Engineer: Which surface does this nanobody cover on its target, the DUF2116 family Zn-ribbon domain-containing protein from Flavobacteriia?

Analyst: Mostly a face of beta strands and adjoining loops, where hydrophobic side chains lie beside basic ones. Every structure and outcome here is computed, not measured.

Engineer: The target sequence is: MEKVCLCCKEKIKGRSDKKFCGDACRNEFHNTQNSPYNSLVRNTNRRLKKNYRILAEVALVGGKGRITKSNLIHKGFFFDLFTSIYKTQKGNDYYFIYDLGYLKIAPDLFVVVQKFK

The starting nanobody, numbered sequentially rather than by an antibody scheme, is: QVQLVESGGGSVQAGGSLRLSCAASGVTSLINVMGWFRQAPGKQREFVAAIFISDGETYYADSVKGRFTITRDNAKNTMYLQMDSLKPEDTAVYYCNALAWARGELPPDYWGQGTQVTVSS

Backbone model:
């Protein structure tokens, strides 16, 4: 039984474990199979990176570790986008984007903290 | 570990004054911000005031601005809330709170047990 490329369906020669006629077809096949999920993941990662840069500016380089809600809105911060939540017993929830977290301490004021390793 | 102990609560007539204290003990060098919250029966806990340790900057809830003053004595690791021109609406349990950053740990917050403030008309 002749083997065919999984992408273009042309006959292929070579080792019995060869699945593609060349690198171009191999790359196209994998991109097609994962394209919708890759686009979603890339767009989400871009938005997470934006949030992270905003928090880093507040917490790390010359920042005071605090920022108003209006300034976060002005910077385009995505409040619904984070990687984890740390809940405390009394209801102070920290929302983390990787190792940087934000916490509302007053109606118009957030504190930004960094986890250390 | 950080432990917070409030004191200075009590009963006072409207228009009067009280001064609350919050003494911090333990690994207090990790504290970055201290503050006061209050909770009246049947209501959610609400922010009152905060002070940042690094620069002494203060923040107040609108309902207490101009009447309450938060200060800190770094040598004693003690925070104060001076409450002037008290109103019956200020009646609540007042809680001391501290946020601390520690290497290699999630940022914990610490709470006192609370002190009652009652303002009668």
């Amino acid at each position: 039984m002749e083997k065919v490329c999984l992408c273009c369906k042309e006959k292929i020669k070579g080792r019995s474990d060869k699945k593609f006629c060349g690198d171009a077809c191999r790359n196209e096949f994998h991109n097609t199979q994962n394209s919708p999920y890759n686009s979603l993941v890339r767009n989400t990662n871009r938005r997470l990176k934006k949030n992270y840069r905003i928090l880093a500016e507040v917490a790390l380089v010359g920042g005071k570790g605090r920022i108003t809600k209006s300034n976060l809105i002005h910077k385009g911060f995505f409040f619904d986008l984070f990687t984890s939540i740390y809940k405390t017993q009394k209801g102070n929830d920290y929302y983390f984007i990787y190792d940087l977290g934000y916490l509302k301490i007053a109606p118009d004021l957030f504190v930004v903290v960094q986890k250390f390793k | 570990q950080v432990q917070l102990v409030e004191s200075g609560g009590g009963s006072v007539q409207a228009g009067g004054s009280l001064r609350l204290s919050c003494a911090a003990s333990g690994v207090t060098s990790l504290i970055n911000v201290m503050g006061w919250f209050r909770q009246a029966p049947g209501k959610q806990r609400e922010f009152v005031a905060a002070i940042f340790i690094s620069d002494g900057e203060t923040y107040y809830a609108d309902s207490v601005k101009g009447r309450f003053t938060i200060t800190r004595d770094n040598a004693k690791n003690t925070m104060y809330l001076q409450m002037d021109s008290l109103k019956p609406e200020d009646t609540a349990v007042y809680y001391c709170n501290a946020l601390a950053w520690a290497r290699g740990e999630l940022p914990p917050d610490y709470w006192g047990q609370g002190t009652q403030v009652t303002v009668s008309s």

Each variant swaps binder residues in the incumbent, the best design so far. In CDR2, E57 forms salt bridges with target K64 and R66; in CDR3, R103 grazes target F116 and K117. Does E57→D + R103→E enhance affinity?

Analyst: No, predicted affinity is comparable, so the starting design stays. D57 bridges only to target R66, E103 rests against target K117, and binder G104 loses its backbone hydrogen bond to target F116. Gains and losses may cancel.

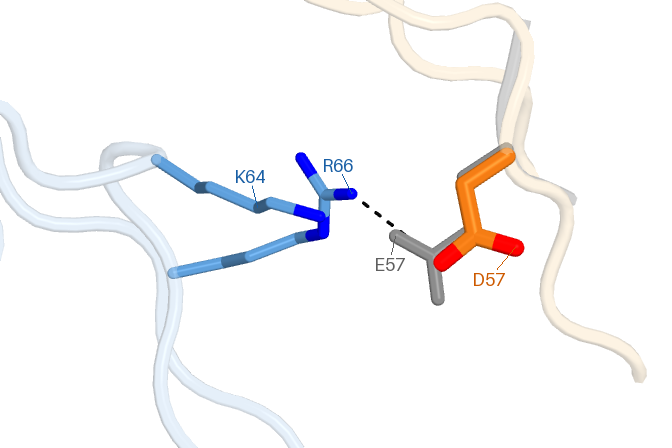
E57→D beside target K64 and R66, with the old side chain gray, the new one orange and target residues blue. The close-ups each come from a single predicted structure, whose polar contacts are dashed; the text counts only contacts that most of the models share.

Engineer: Does E57→D alone, shortening that bridging acid, make the binder stickier?

Analyst: No, about equally sticky in the prediction. D57 again holds only target R66, and binder F52 loses target V111. This position's bridge to target K64 seems dispensable.

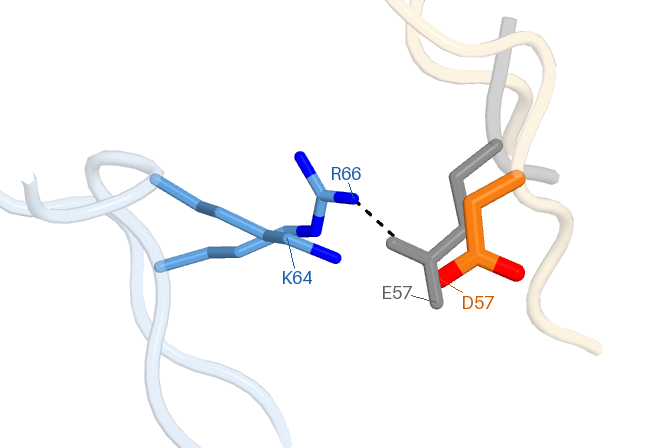
E57→D with target K64 and R66.

Engineer: How does R103→K compare, at that glancing contact with target F116 and K117?

Analyst: It closely matches the incumbent's predicted affinity. Lysine keeps the charge and the same faint contacts, so probably little changes.

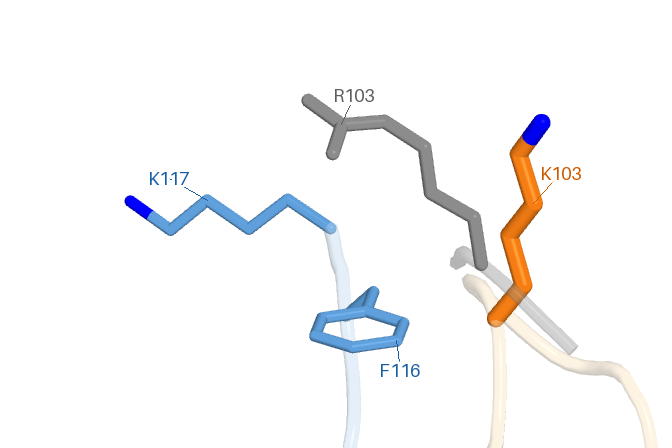
R103→K with target F116 and K117.

Engineer: In CDR3, W101 lies against target V111 and V113, while E105 brushes target F116. Does W101→M + E105→G enhance affinity?

Analyst: No, computed affinity is comparable. M101 finds no lasting contact, but G105 makes a backbone hydrogen bond with target F116, perhaps offsetting the lost ring.

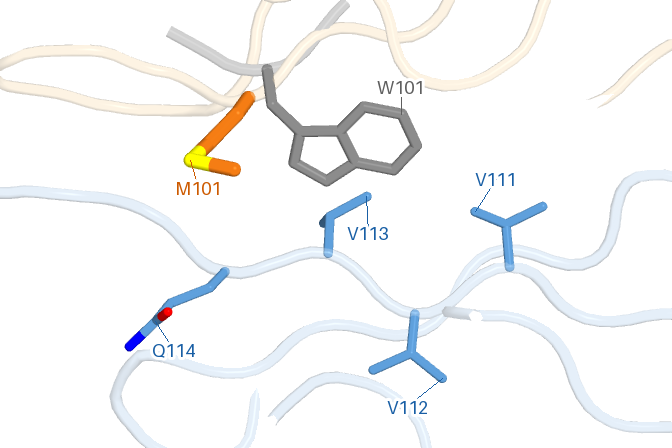
W101→M with target V111 and V113.

Engineer: F52 in CDR2 nestles among target R66, I105, L109 and V111. Does F52→I make the binder stickier?

Analyst: No, it is predicted to be less sticky, and its placement becomes uncertain. Isoleucine is hydrophobic too, but probably cannot span those residues as a flat phenyl ring does.

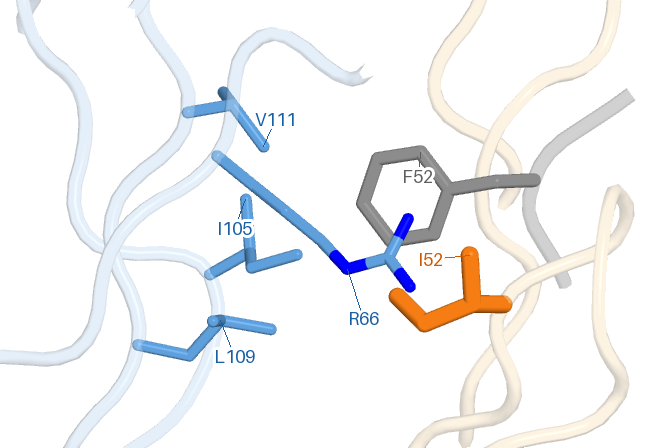
F52→I with target R66, I105, L109 and V111.

Engineer: In CDR3, A102 grazes target F116, and D109 rests on target T88 and hydrogen-bonds to target N92. How does A102→E + D109→E compare?

Analyst: It closely matches the incumbent in the model. E109 adds a hydrogen bond to target T88, while E102 has no stable partner. The extra bond brings the pair no evident gain.

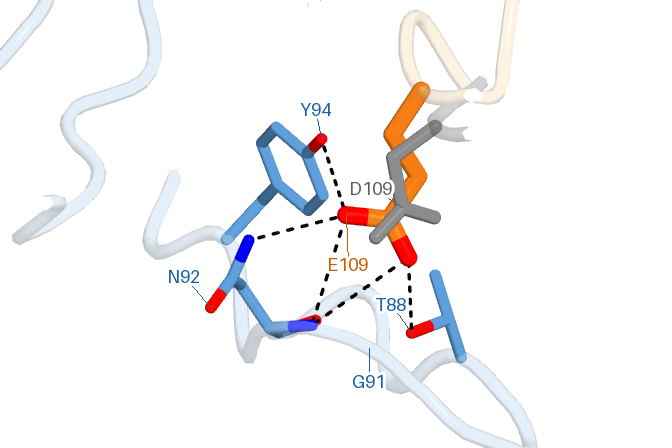
D109→E with target T88 and N92.

Engineer: Also in CDR3, G104 bonds backbone to backbone with target F116, and P107 sits on target Y94 and V113. Does G104→R + P107→D enhance affinity?

Analyst: No, predicted affinity is comparable. Those contacts go, and D107 makes a backbone hydrogen bond to target Y86. The loop seems able to adapt.

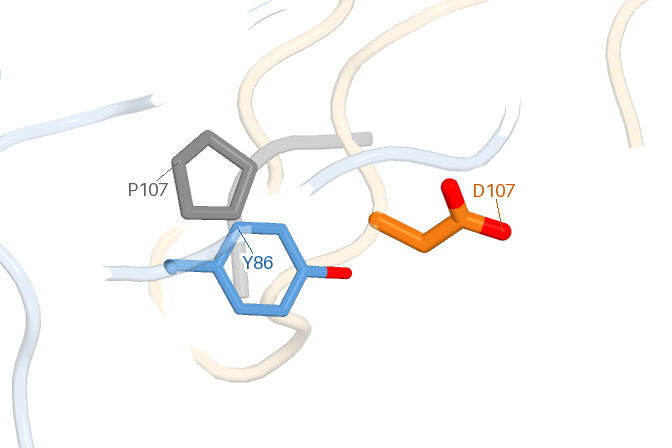
P107→D near target Y86, with the old binder laid onto the new pose.

Engineer: S54 in CDR2 only skims target R66. Does S54→V make the binder stickier?

Analyst: No, about equally sticky as modelled. Valine makes no lasting contact, suggesting this position contributes little.

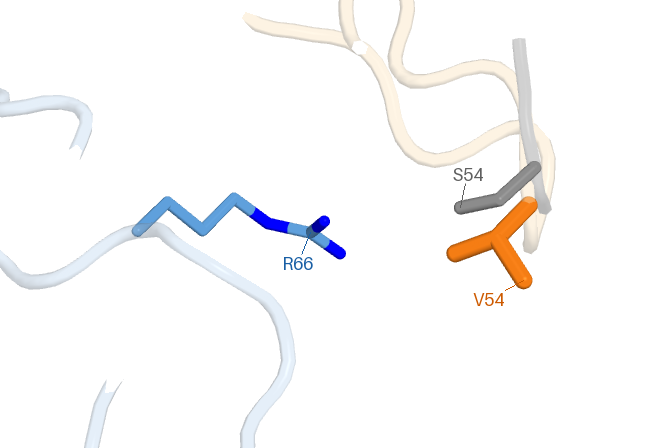
S54→V with target R66.

Engineer: Y59 in CDR2 leans on target R66 and L109, and L99 in CDR3 on target L103. How does Y59→L + L99→Y compare?

Analyst: It is predicted to match the incumbent closely. L59 keeps only target L109, while the larger Y99 reaches both target L103 and I105, possibly an even trade.

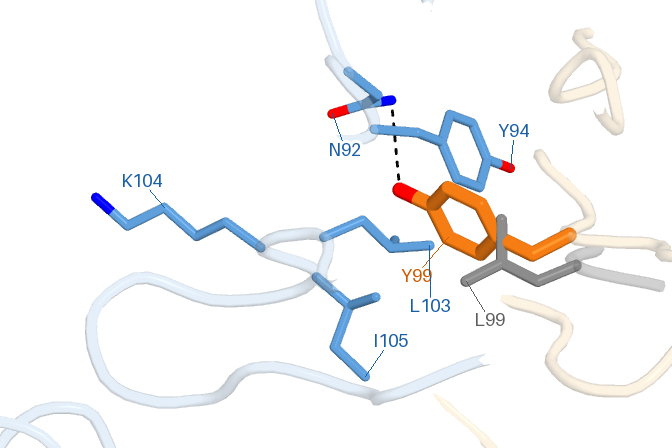
L99→Y with target L103 and I105.

Engineer: Back to F52 in its cluster, and S54 beside target R66. Does F52→Y + S54→V enhance affinity?

Analyst: No, predicted affinity is greatly diminished, with no reliable binding geometry. Since S54→V alone is neutral, tyrosine is the likely cause; its hydroxyl may not fit among the hydrophobic side chains.

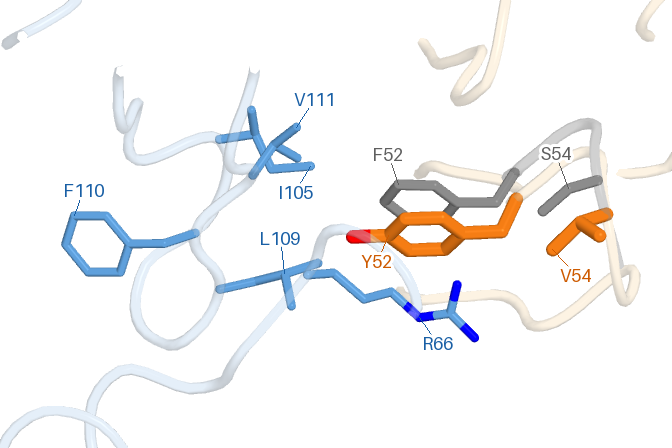
F52→Y + S54→V with target R66, I105, L109 and V111.

Engineer: With S54 skimming target R66 and L99 touching target L103, does S54→M + L99→G make the binder stickier?

Analyst: No, it is modelled as less sticky and cannot be placed with confidence. Glycine plausibly leaves a gap over target L103, though methionine's share is unresolved.

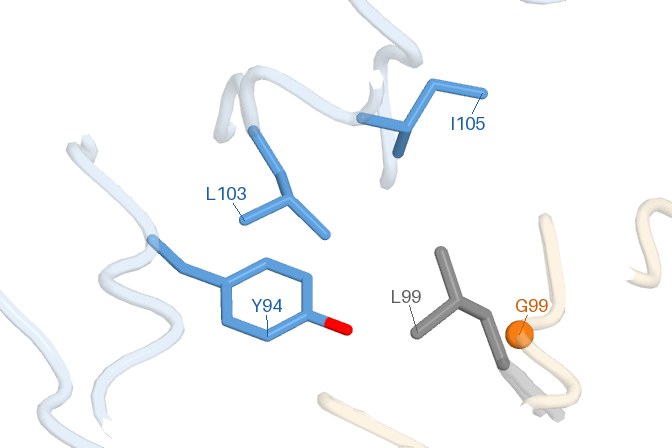
L99→G with target Y94, L103 and I105.

Engineer: How does F52→D + A102→V compare, replacing the ring in that cluster and the alanine grazing target F116?

Analyst: It falls far short in the prediction, with no dependable pose. Despite target R66 nearby, burying a charge against three hydrophobic residues is probably costly. The valine's effect is not isolated.

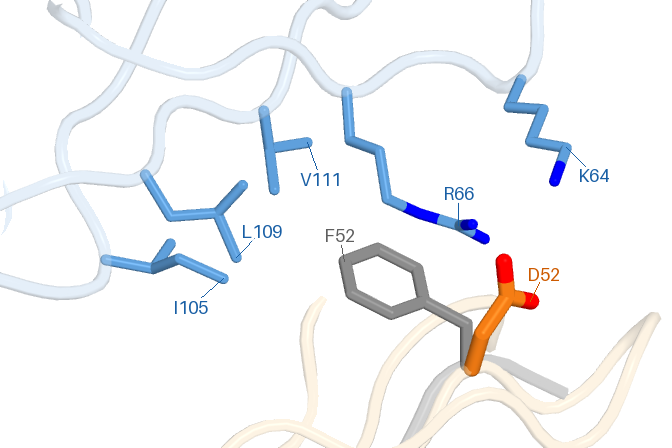
F52→D near target R66, I105, L109 and V111, with the variant laid onto the earlier design's pose.

Engineer: D55 in CDR2 forms salt bridges with target K64 and R66, and P107 sits on target Y94 and V113. Does D55→Y + P107→Y enhance affinity?

Analyst: No, computed affinity is diminished. Y55 merely rests against target K64 and Y107 grazes target Y86, although binder L106 gains target Y94. Losing both salt bridges is a plausible cause, but the proline's packing goes too.

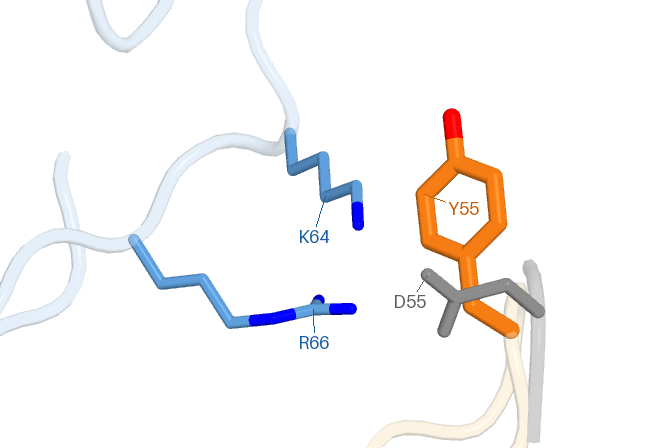
D55→Y with target K64 and R66.

Engineer: Does L99→M, over target L103, make the binder stickier?

Analyst: No, about equally sticky by prediction. Methionine touches target L103 and I105, so reaching the second is apparently not enough.

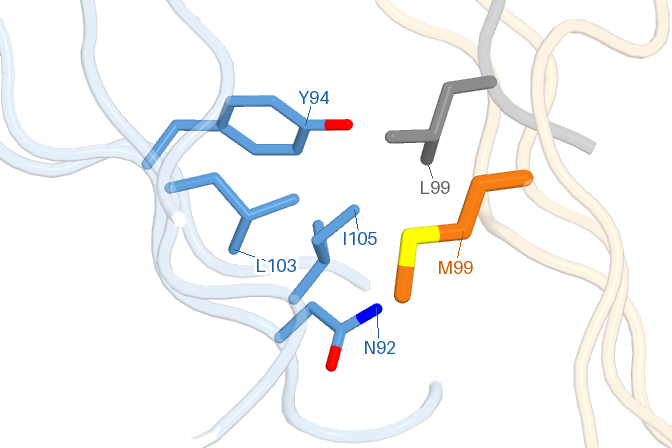
L99→M with target L103 and I105.

Engineer: Y59 leans on target R66 and L109, and L106 in CDR3 fits against target Y86, F96 and K115. How does Y59→E + L106→P compare?

Analyst: It is predicted to fall short. E59 keeps only target L109, P106 keeps only target Y86, and binder F52 loses target L109. Thinner packing in both loops probably explains it.

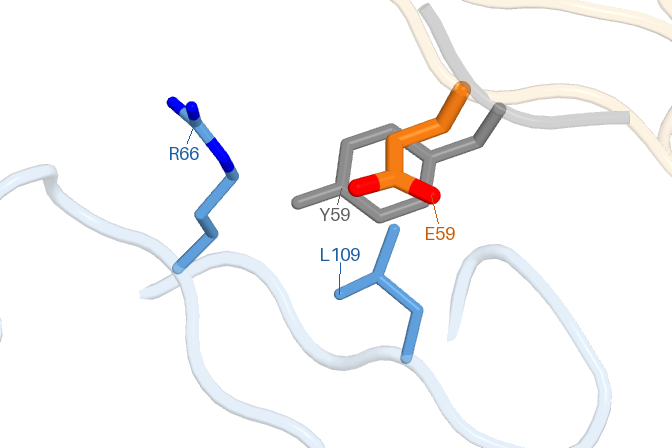
Y59→E with target R66 and L109.

Engineer: L99 touches target L103, and P108 in CDR3 brushes target Y94. Does L99→F + P108→Y enhance affinity?

Analyst: Yes, predicted affinity is enhanced, and this becomes the incumbent. F99 covers target L103 and I105, while Y108 still only brushes target Y94. Binder V33 gains target I105 and binder S54 hydrogen-bonds to target R66, though binder G104 loses its backbone bond. The hydrophobic patch may be better filled, but tyrosine and methionine at 99 reach the same residues without a gain, so neither swap earns sole credit.

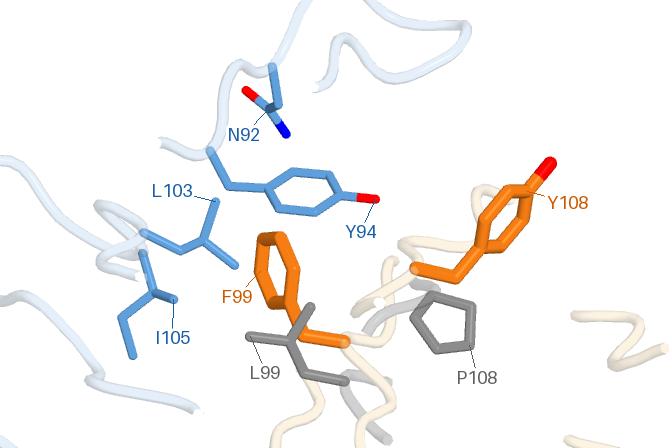
L99→F + P108→Y with target Y94, L103 and I105.

Engineer: S54 now hydrogen-bonds to target R66. Does S54→K make this incumbent stickier?

Analyst: No, about equally sticky in the model, so it is not kept. Lysine has no stable partner, while binder E57 regains its bridge to target K64 and binder P107 meets target L103. The serine's bond seems expendable.

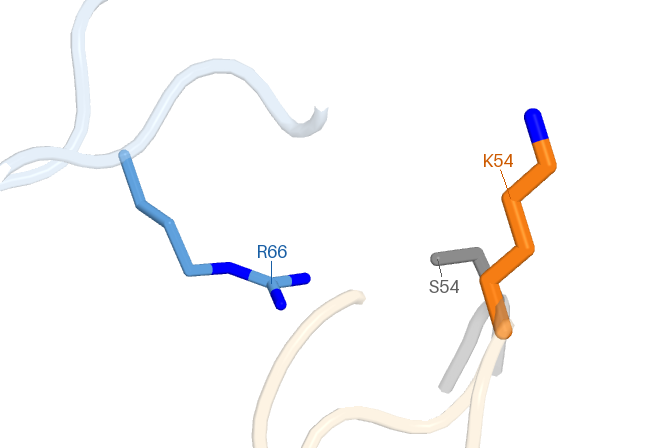
S54→K with target R66.

Engineer: D109 now hydrogen-bonds to target T88 and N92 and rests on the threonine. How does D109→E compare?

Analyst: It is predicted to outperform the incumbent and replaces it. E109 keeps only the bond to target N92. Binder R103 settles on target F116, binder G104 regains its backbone bond there, and binder L106 adds target Y94. Binder P107 loses target F96, and framework W111 loses target K90. The longer acid may let CDR3 sit better, a benefit not seen alongside A102→E on the starting design.

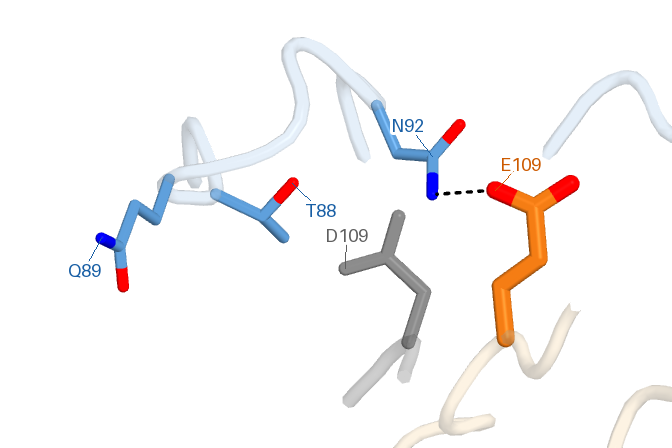
D109→E with target T88 and N92.

Engineer: S54 is back to skimming target R66, and W101 lies against target V111 and V113. Does S54→K + W101→F enhance affinity?

Analyst: No, predicted affinity is greatly diminished. K54 has no stable partner and F101 keeps both valines. Binder R103 loses target F116 and binder L106 loses target K115, while binder E109 and W111 gain target K90. These shifts hardly explain so large a drop, especially as earlier variants tolerate K54 or M101.

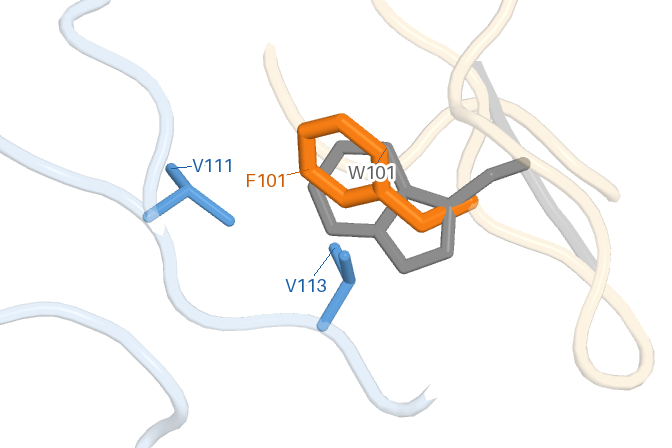
W101→F with target V111 and V113.

Engineer: Which design is best overall?

Analyst: The one carrying L99→F + P108→Y + D109→E. It is predicted to bind far better than the start, with a confidently modelled interface.

Its sequence is: QVQLVESGGGSVQAGGSLRLSCAASGVTSLINVMGWFRQAPGKQREFVAAIFISDGETYYADSVKGRFTITRDNAKNTMYLQMDSLKPEDTAVYYCNAFAWARGELPYEYWGQGTQVTVSS

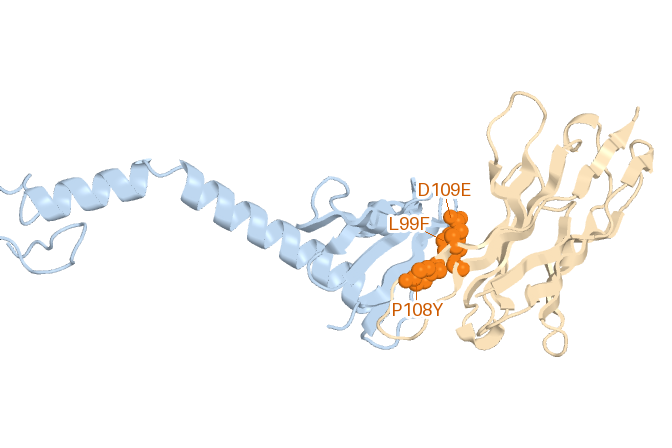
The whole final complex, with the target pale blue, the binder pale orange and the side chains that differ from the start as orange spheres.

Engineer: What does this target want from a binder?

Analyst: The predictions favor hydrophobic cover of its strands, bordered by acids. Binder F52 belongs among target R66, I105, L109 and V111, and a large hydrophobic residue at 99 over target L103 and I105, best as F99 paired with Y108. Binder L106 covers target Y86, Y94, F96 and K115, and W101 covers target V111 and V113. Acids at binder 55 and 57 complement target K64 and R66, and in the improved loop glutamate at 109 suits target N92.

Binder positions 54 and 103 appear more forgiving. The predictions argue most clearly against replacing F52. On evidence from paired swaps only, they also disfavor glycine at 99, losing the acid at 55, E59 with P106, and K54 with F101.